The target is an ArsD family arsenic metallochaperone from Finegoldia, possibly a single domain of the protein.

Target sequence: MKMMIFENKVDENNLFENEMDNRNSVMLSFFLQKLRTKKIVVDRFKLNKNPEMFEQHGITQRIDDGMKLPITIVDGKIVLSGRYPKSYEILDFLHIDRNIFNQAYVNDKRKF

Starting binder sequence: MTKKQRFLIKILAVAPGAEGKTDFLVKQFKKIDPKTSDKEVRRVIKEVKQELERELLKELGLL

A model of the two together, with the target as the first chain:
């Protein structure tokens, strides 16, 4: 099972433009760091950095047809567009139990 | 430290390859703001990571 997130260009000259989208990108990046420590990798592609990937996966055509970035794909199927997925949505799309992040649950297992 | 500076620390802290590299993060932030002491930058990095962890747990319904 493979997740890909296609994203808008980041405007490095105005980091506070679309502040809500920027905040979601930071939380996504933090969560993906946590997933990587558990050997779960999600690919991210930006419009200005990976235009070839947008073409290869038909994302350019979807944008031309009016679909809004960011666009999330799981196993070749679009599951979300127009906003970043929340951490719980990523776990649901990937069929991962959120309790792998539950500190109380992990601590109880360690005690016994 | 301003809200904009704290947000920049968040961006730096979640960048690819930044996991667990506090010395690197301090160095990168001081390129932007050389006047803030290393000690203050380290304190804010810790606070930002704790905030992100708390926000993640809330988003997952675990807090």
């Amino acid at each position: 099972m493979k997740m890909m997130i296609f994203e808008n260009k980041v405007d490095e000259n105005n980091l506070f433009e679309n502040e809500m989208d920027n905040r979601n990108s930071v939380m996504l990046s933090f969560f993906l760091q946590k997933l990587r420590t558990k050997k779960i990798v999600v690919d991210r592609f930006k419009l200005n950095k990976n235009p070839e990937m947008f073409e290869q996966h038909g994302i350019t055509q979807r944008i031309d047809d009016g679909m809004k970035l960011p666009i999330t794909i799981v196993d070749g199927k679009i599951v979300l567009s127009g906003r970043y997925p929340k951490s719980y949505e990523i776990l649901d799309f990937l069929h991962i139990d959120r309790n792998i992040f539950n500190q109380a649950y992990v601590n109880d297992k360690r005690k016994f | 430290m301003t809200k904009k500076q704290r947000f920049l620390i968040k961006i730096l802290a979640v960048a690819p390859g930044a996991e667990g590299k506090t010395d690197f993060l301090v160095k990168q932030f001081k390129k932007i703001d050389p006047k803030t002491s290393d000690k203050e930058v380290r304190r804010v990095i810790k606070e930002v990571k704790q905030e992100l962890e708390r926000e993640l747990l809330k988003e997952l319904g675990l807090l």

All structures here are computer models, and every effect on binding is predicted from them rather than measured.

## Round 1: E19F

The binder's Glu19 sits in the loop after its first helix, against target Gln33. Is E19F predicted to harm or help the complex?

It helps greatly, and this variant replaces the starting design as the reference. Phe19 lies across target Val26, Ser29 and Phe30, a largely nonpolar helical surface that probably suits a ring better than a charge. The pose also shifts: binder Arg6 gains target Phe16 and Glu19, and binder Ile9 reaches target Asn22, while binder Lys4 and Phe7 give up some contacts.

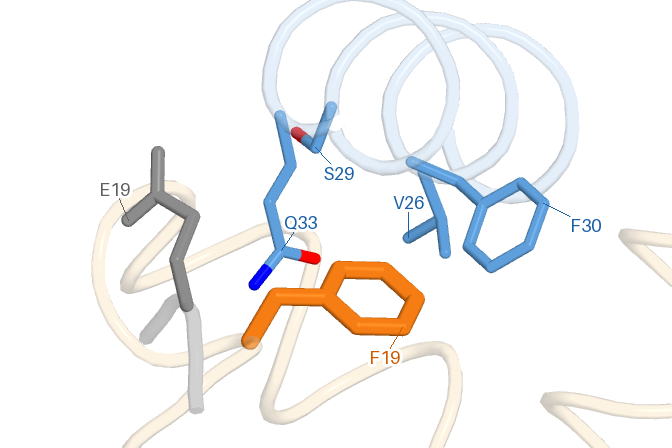
E19F beside target Val26, Ser29, Phe30 and Gln33, with the old binder laid onto the new pose, the old side chain gray, the new one orange and target residues blue. The close-ups each come from a single predicted structure, whose polar contacts are dashed; the text counts only contacts that most of the models share.

## Round 2: K21Q

Binder Lys21, in the same loop, has no lasting contact with the target. Does K21Q improve predicted binding?

No, it is a large regression, and the reference stays. Gln21 makes no lasting contact either, yet binder Arg6 and Phe7 lose target Phe16, and binder Lys10 loses its hydrogen bond to target Asp11. The contacts do not explain how the effect travels that far.

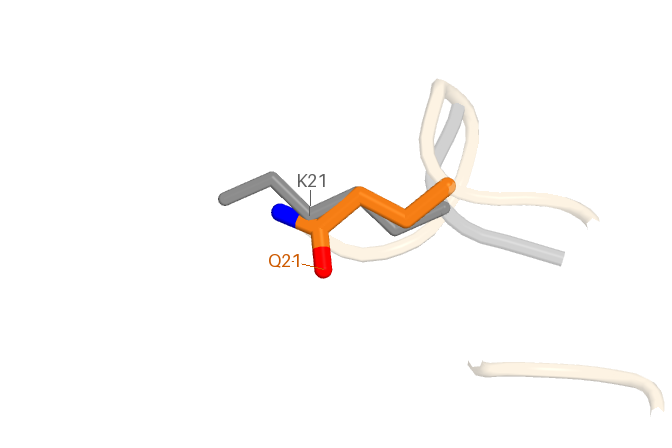
K21Q, with no target residue near enough to draw.

## Round 3: I9Q, V14W, E59L

In the binder's first helix, Ile9 rests against target Asn22, Arg23 and Val26, and Val14 against target Glu12. In its third helix, Glu59 hydrogen-bonds to target Ser87. Can a variant with I9Q, V14W and E59L out-bind the reference in the model?

No, it falls far short and is dropped. Gln9 hydrogen-bonds to target Arg23 but leaves Asn22 and Val26, Trp14 adds target Leu15, and Leu59 only grazes target Tyr88. Binder Lys10 also loses its bonds to the target backbone. Weaker anchoring of the first helix is a plausible cause, though no swap can be singled out.

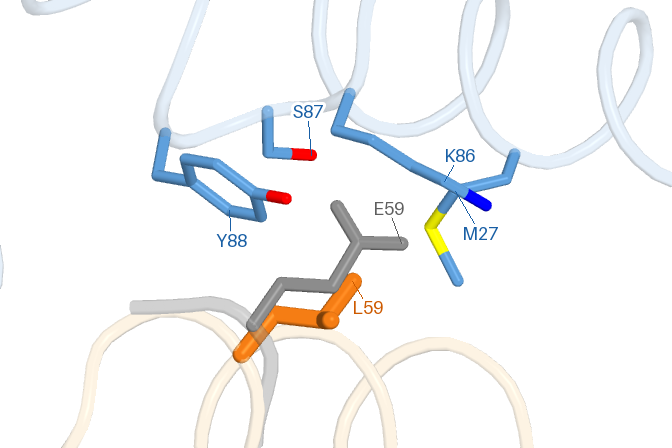
E59L with target Met27, Lys86, Ser87 and Tyr88.

## Round 4: R6A, F19W, E51Y

Binder Arg6 leans on target Phe16 and forms a salt bridge with target Glu19. Binder Phe19 covers target Val26, Ser29 and Phe30, while Glu51, in the third helix, skims target Arg23. How do R6A, F19W and E51Y affect the predicted favourability of binding?

It goes down, so the reference holds. Ala6 is too short to replace arginine's contacts. Trp19 keeps target Val26, reaches Gln33 and hydrogen-bonds to Ser29, but leaves Phe30. Tyr51 hydrogen-bonds to target Arg23. The new bonds seemingly cannot repay the lost salt bridge and aromatic contacts.

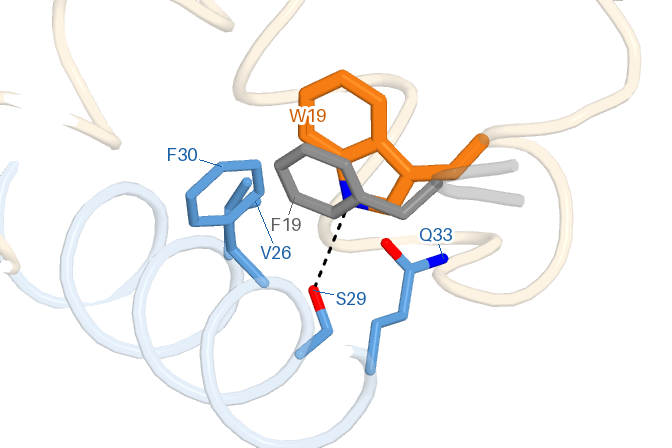
F19W with target Val26, Ser29, Phe30 and Gln33.

## Round 5: L56E, E59R, L60D

On the binder's third helix, Leu56 nestles among target Met27, Phe30, Phe31 and Lys34, and Glu59 bonds to target Ser87. Leu60 meets target Ser87, Tyr88 and Phe101, with a backbone hydrogen bond to Arg98. What is the verdict on L56E, E59R and L60D: tighter, looser or the same predicted binding?

Looser, and none is kept. Glu56 finds a salt bridge with target Lys34 and a hydrogen bond to Ser87 but loses Met27 and Phe30. Arg59 turns to target Asn24 and Met27, and Asp60 retains only Tyr88. Putting charges against such an oily surface probably costs more than the polar contacts return.

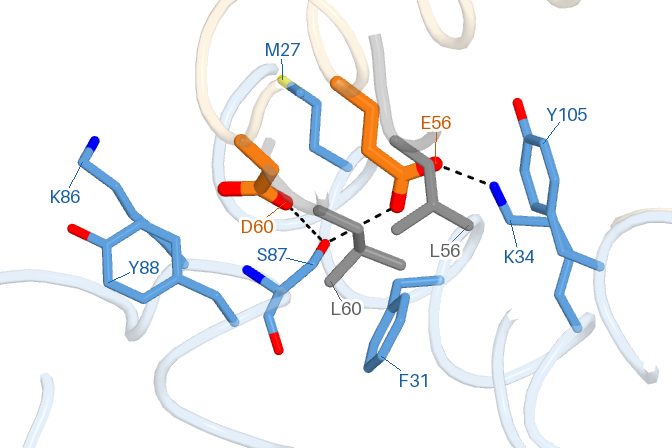
L56E and L60D with target Met27, Phe31, Lys34, Ser87 and Tyr88.

## Round 6: R6K, I9L, K10N

Binder Arg6 engages target Phe16 and Glu19, and binder Ile9 spans target Asn22, Arg23 and Val26. Binder Lys10 lies along target Leu15 and hydrogen-bonds to the backbone of Asp11 and Asn14. With R6K, I9L and K10N, is predicted binding stronger or weaker?

Much weaker, leaving the reference in place. Lys6 preserves the salt bridge but not the Phe16 contact, and Leu9 touches only Val26. Asn10 stays against Leu15 without the backbone bonds, presumably for lack of reach. Even mild substitutions can together strip away much of a helix's grip.

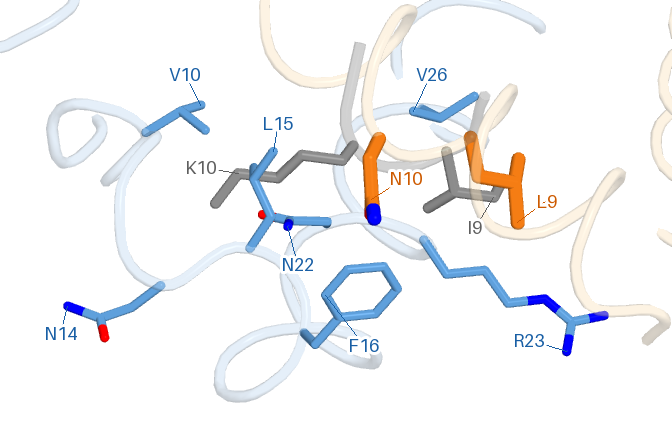
K10N and I9L with target Asn14, Leu15, Asn22, Arg23 and Val26.

## Round 7: F7E, L52H, L60H

Phe7, in the binder's first helix, contacts target Leu15 and Phe16. In its third helix, Leu52 contacts target Met27 and Phe30, and Leu60 sits by target Ser87, Tyr88 and Phe101. Are F7E, L52H and L60H expected to be harmful or helpful?

Very harmful, and they are discarded. The model finds no trustworthy placement for this binder, so new contacts cannot be read. Making hydrophobic anchors more polar on both helices at once is a likely cause.

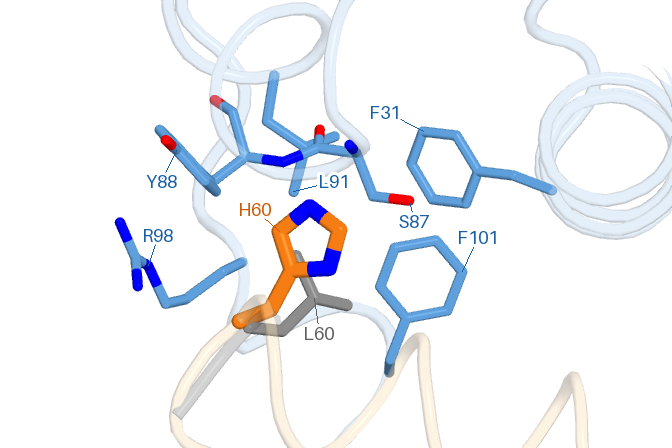
L60H laid onto the earlier design's pose, with target Phe31, Ser87, Tyr88 and Phe101.

## Round 8: I9L, E55L, L60I

Binder Ile9 touches target Asn22, Arg23 and Val26. On the binder's third helix, Glu55 pairs with target Arg23 and rests on Met27, while Leu60 meets target Ser87, Tyr88 and Phe101. Do I9L, E55L and L60I improve computed binding?

No, they set it far back, and the reference remains. Leu9 keeps only Val26, Leu55 keeps Met27 without the salt bridge, and Ile60 trades Tyr88 for target Leu91. Binder Arg6 and Phe7 also lose target Phe16. Letting go of Arg23 from both helices may contribute.

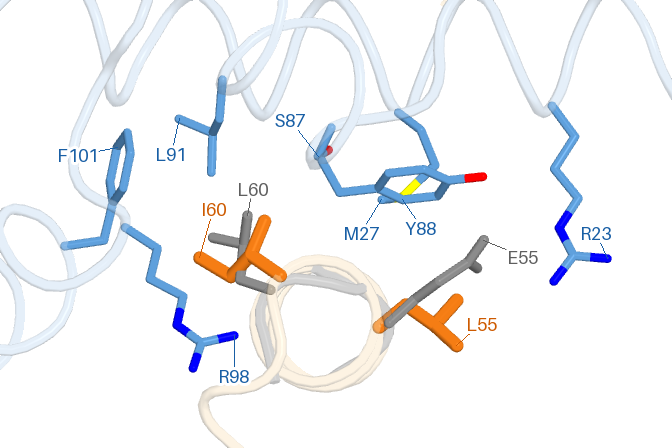
L60I and E55L with target Arg23, Met27, Tyr88, Leu91 and Phe101.

## Round 9: F7M

Binder Phe7 sets its ring against Leu15 and Phe16 in a target loop. Can the F7M variant beat the reference in predicted binding?

No, it trails by a wide margin and is set aside. The pose changes, with Met7 moving to target Met20 and Arg23, and binder Arg6 losing target Phe16 and Glu19. As the swap is made alone, it suggests that a flexible hydrophobic chain cannot position this helix the way a flat ring does.

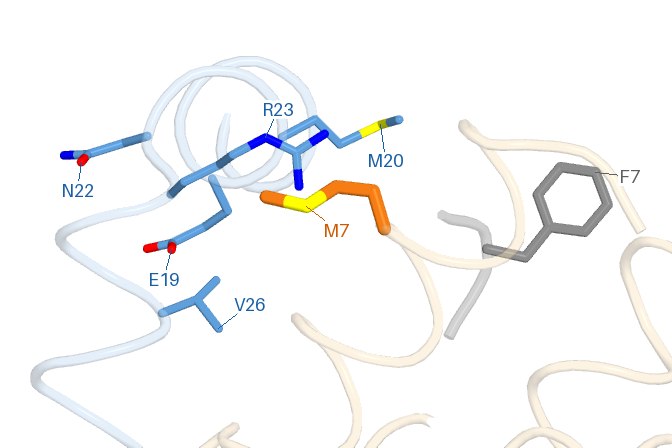
F7M with target Glu19, Met20 and Arg23, the old binder laid onto the new pose.

## Round 10: I9L

Binder Ile9 fits against Asn22, Arg23 and Val26 on a target helix. What does I9L alone do to the modelled favourability of binding?

It drops sharply, so isoleucine stays. The binder shifts, Leu9 has no lasting target contact, and binder Arg6 and Lys10 lose their respective links to target Glu19 and Asp11. Leucine is the same size as isoleucine but branches farther from the backbone, so shape probably matters here.

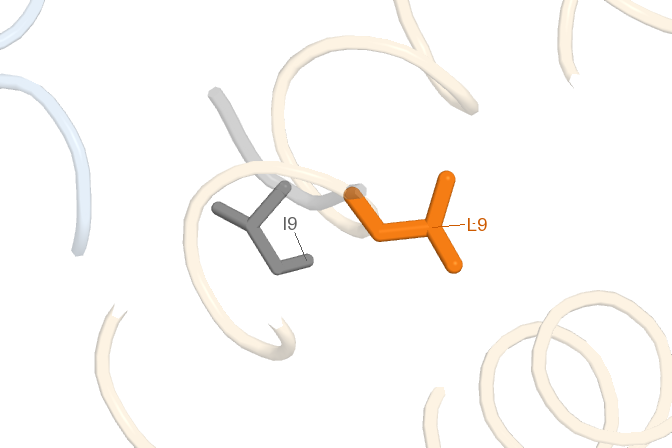
I9L with the old binder laid onto the new pose and no target residue near enough to draw.

## Round 11: I9L, P16R, L56M

Binder Ile9 contacts target Asn22, Arg23 and Val26, and the binder's loop residue Pro16 touches Lys46 on a target strand. Binder Leu56 sits among target Met27, Phe30, Phe31 and Lys34. Do I9L, P16R and L56M make predicted binding tighter, looser or the same?

Looser, and the reference is unchanged. Leu9 holds only Val26, Arg16 brings a positive charge close to the positive Lys46, and Met56 loses Phe30. Since I9L is costly alone, the other swaps cannot be judged separately, though repulsion from Lys46 is unlikely to help.

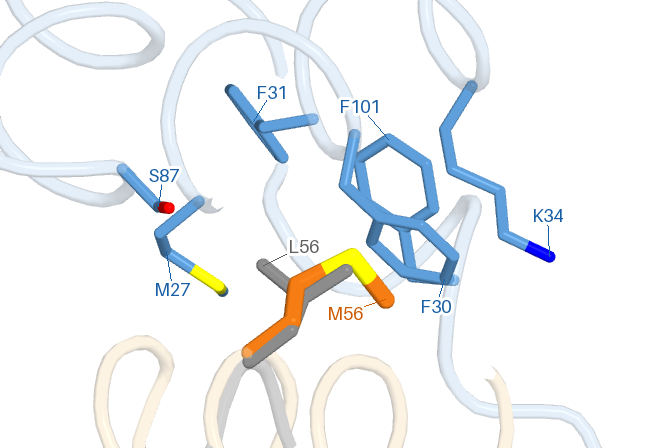
L56M with target Met27, Phe30, Phe31 and Lys34.

## Round 12: G20D, Q50D, E53S

The binder's loop residue Gly20 just brushes target Gln33. In its third helix, Gln50 has no regular partner, and Glu53 lies on target Phe30 with a salt bridge to Lys34. With G20D, Q50D and E53S, is binding expected to be stronger or weaker?

Stronger, and this variant becomes the reference. Asp20 still only brushes Gln33, Asp50 has no partner, and Ser53 keeps Phe30 without the salt bridge. Binder Leu56 and Leu60 even lose target Lys34 and Tyr88, respectively. The contacts do not account for the gain, but the bridge to Lys34 appears dispensable.

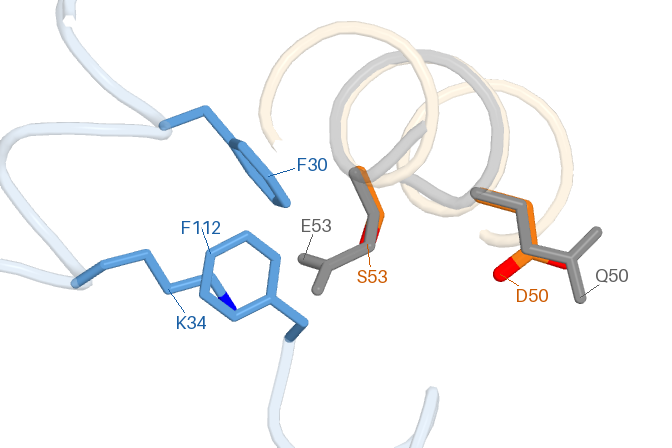
E53S and Q50D with target Phe30, Lys34 and Phe112.

## Round 13: I32V, L57F, L60R

Ile32, in the binder's second helix, touches target Leu15. In its third, Leu57 has no lasting target contact and Leu60 meets target Ser87 and Phe101. Are I32V, L57F and L60R predicted to harm or help?

They do considerable harm and are not carried forward. The shorter Val32 hardly reaches Leu15, and Phe57 only skims target Tyr105. Arg60 leaves Ser87 to stretch along target Phe101, Asn102 and Tyr105, hydrogen-bonding to Asn102. Thinner packing and a charge in place of leucine may both play a part.

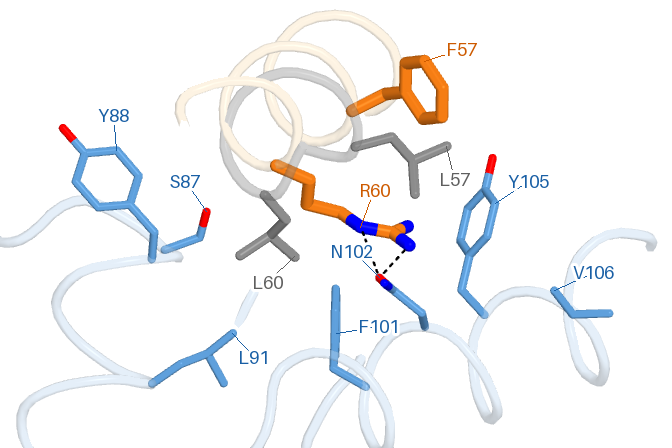
L60R and L57F with target Ser87, Phe101, Asn102 and Tyr105.

## Round 14: G17N, F19L, E59L

In the binder's loop, Gly17 has no regular target contact, and Phe19 covers target Val26, Ser29 and Phe30. Binder Glu59 lies by target Lys86 and hydrogen-bonds to Ser87. Do G17N, F19L and E59L improve predicted binding?

Yes, and all three pass into the new reference. Asn17 has no steady partner, Leu19 settles against target Phe30 and Gln33, and Leu59 only lightly touches target Ser87 and Tyr88. The contacts offer no clear source for the gain. They do suggest that position 19 need not be aromatic and that the Ser87 hydrogen bonds are optional.

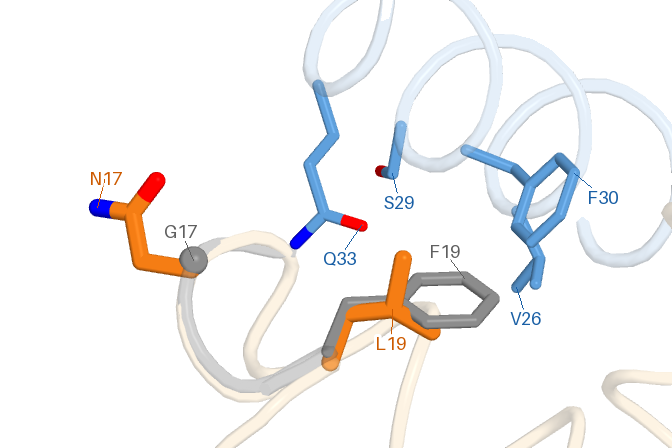
F19L and G17N with target Val26, Ser29, Phe30 and Gln33.

## Round 15: R6L, K10M, A13D

Along the binder's first helix, Arg6 engages target Phe16 and Glu19, and Ala13 touches target Asn22. Binder Lys10 lies against target Val10 and Leu15 while bonding to the backbone of Asp11 and Asn14. Can the R6L, K10M and A13D variant out-bind the reference in the model?

No, it falls far behind and is dropped, with no reliable bound arrangement emerging. Leucine and methionine cannot make the polar bonds of arginine and lysine, and aspartate adds bulk and charge at a close contact. Any of these could be responsible.

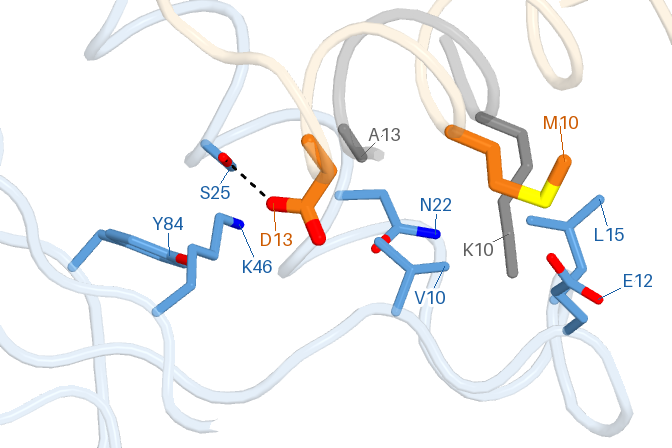
A13D and K10M with target Val10, Glu12, Leu15 and Asn22.

## Round 16: I9L

In the current reference, binder Ile9 still contacts target Asn22, Arg23 and Val26. How does I9L affect the predicted favourability of binding in this background?

It goes down, though less steeply than in round 10, and the reference stands. Leu9 keeps Arg23 and Val26 but misses Asn22, as in every I9L variant. This again points to a better fit for isoleucine's shape.

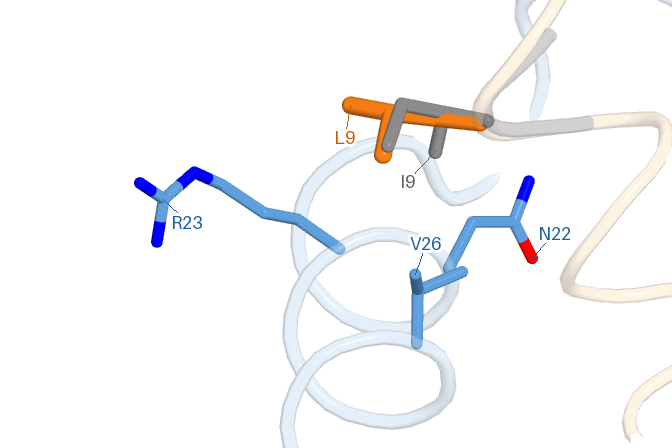
I9L with target Asn22, Arg23 and Val26.

## What the predictions favor

The best design is the one from round 14, predicted with a confident interface to bind far better than the start. Its net swaps are G17N, E19L, G20D, Q50D, E53S and E59L.

Final binder sequence: MTKKQRFLIKILAVAPNALDKTDFLVKQFKKIDPKTSDKEVRRVIKEVKDELSRELLKLLGLL

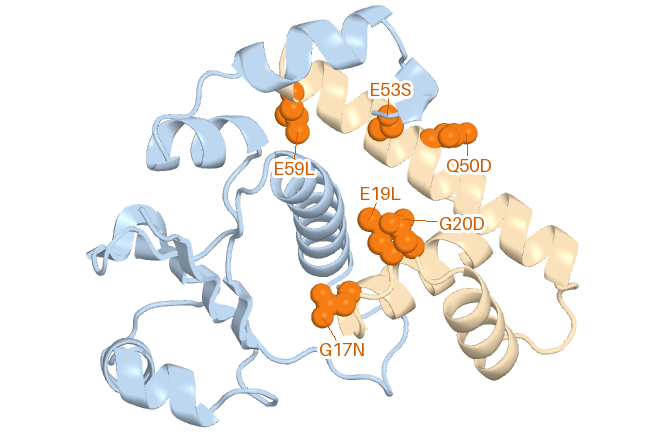
The whole final complex, with the target pale blue, the binder pale orange and side chains that differ from the start as orange spheres.

On the binder's first helix, the predictions favor an aromatic Phe7 against target Leu15 and Phe16, and a beta-branched Ile9 against target Asn22, Arg23 and Val26. Single swaps support both. Combined swaps also favor long, positive side chains at Arg6, for target Glu19 and Phe16, and at Lys10, for the backbone of target Asp11 and Asn14.

In the following loop, binder position 19 does well with phenylalanine or leucine beside target Phe30. In the final model, neighbouring Asp20 hydrogen-bonds to target Gln33.

On the third helix, the predictions favor leucines at 52, 56 and 60, covering target Met27, Phe30, Phe31 and Phe101, with Glu55 pairing with target Arg23. This evidence comes only from combined swaps. The polar bonds of binder Glu53 and Glu59 appear expendable.

The changes to avoid are charged or polar replacements for the hydrophobic anchors, loss of the first helix's positive side chains, and probably a positive charge beside target Lys46. Even conservative swaps such as I9L, or swaps away from the interface such as K21Q, can weaken predicted binding.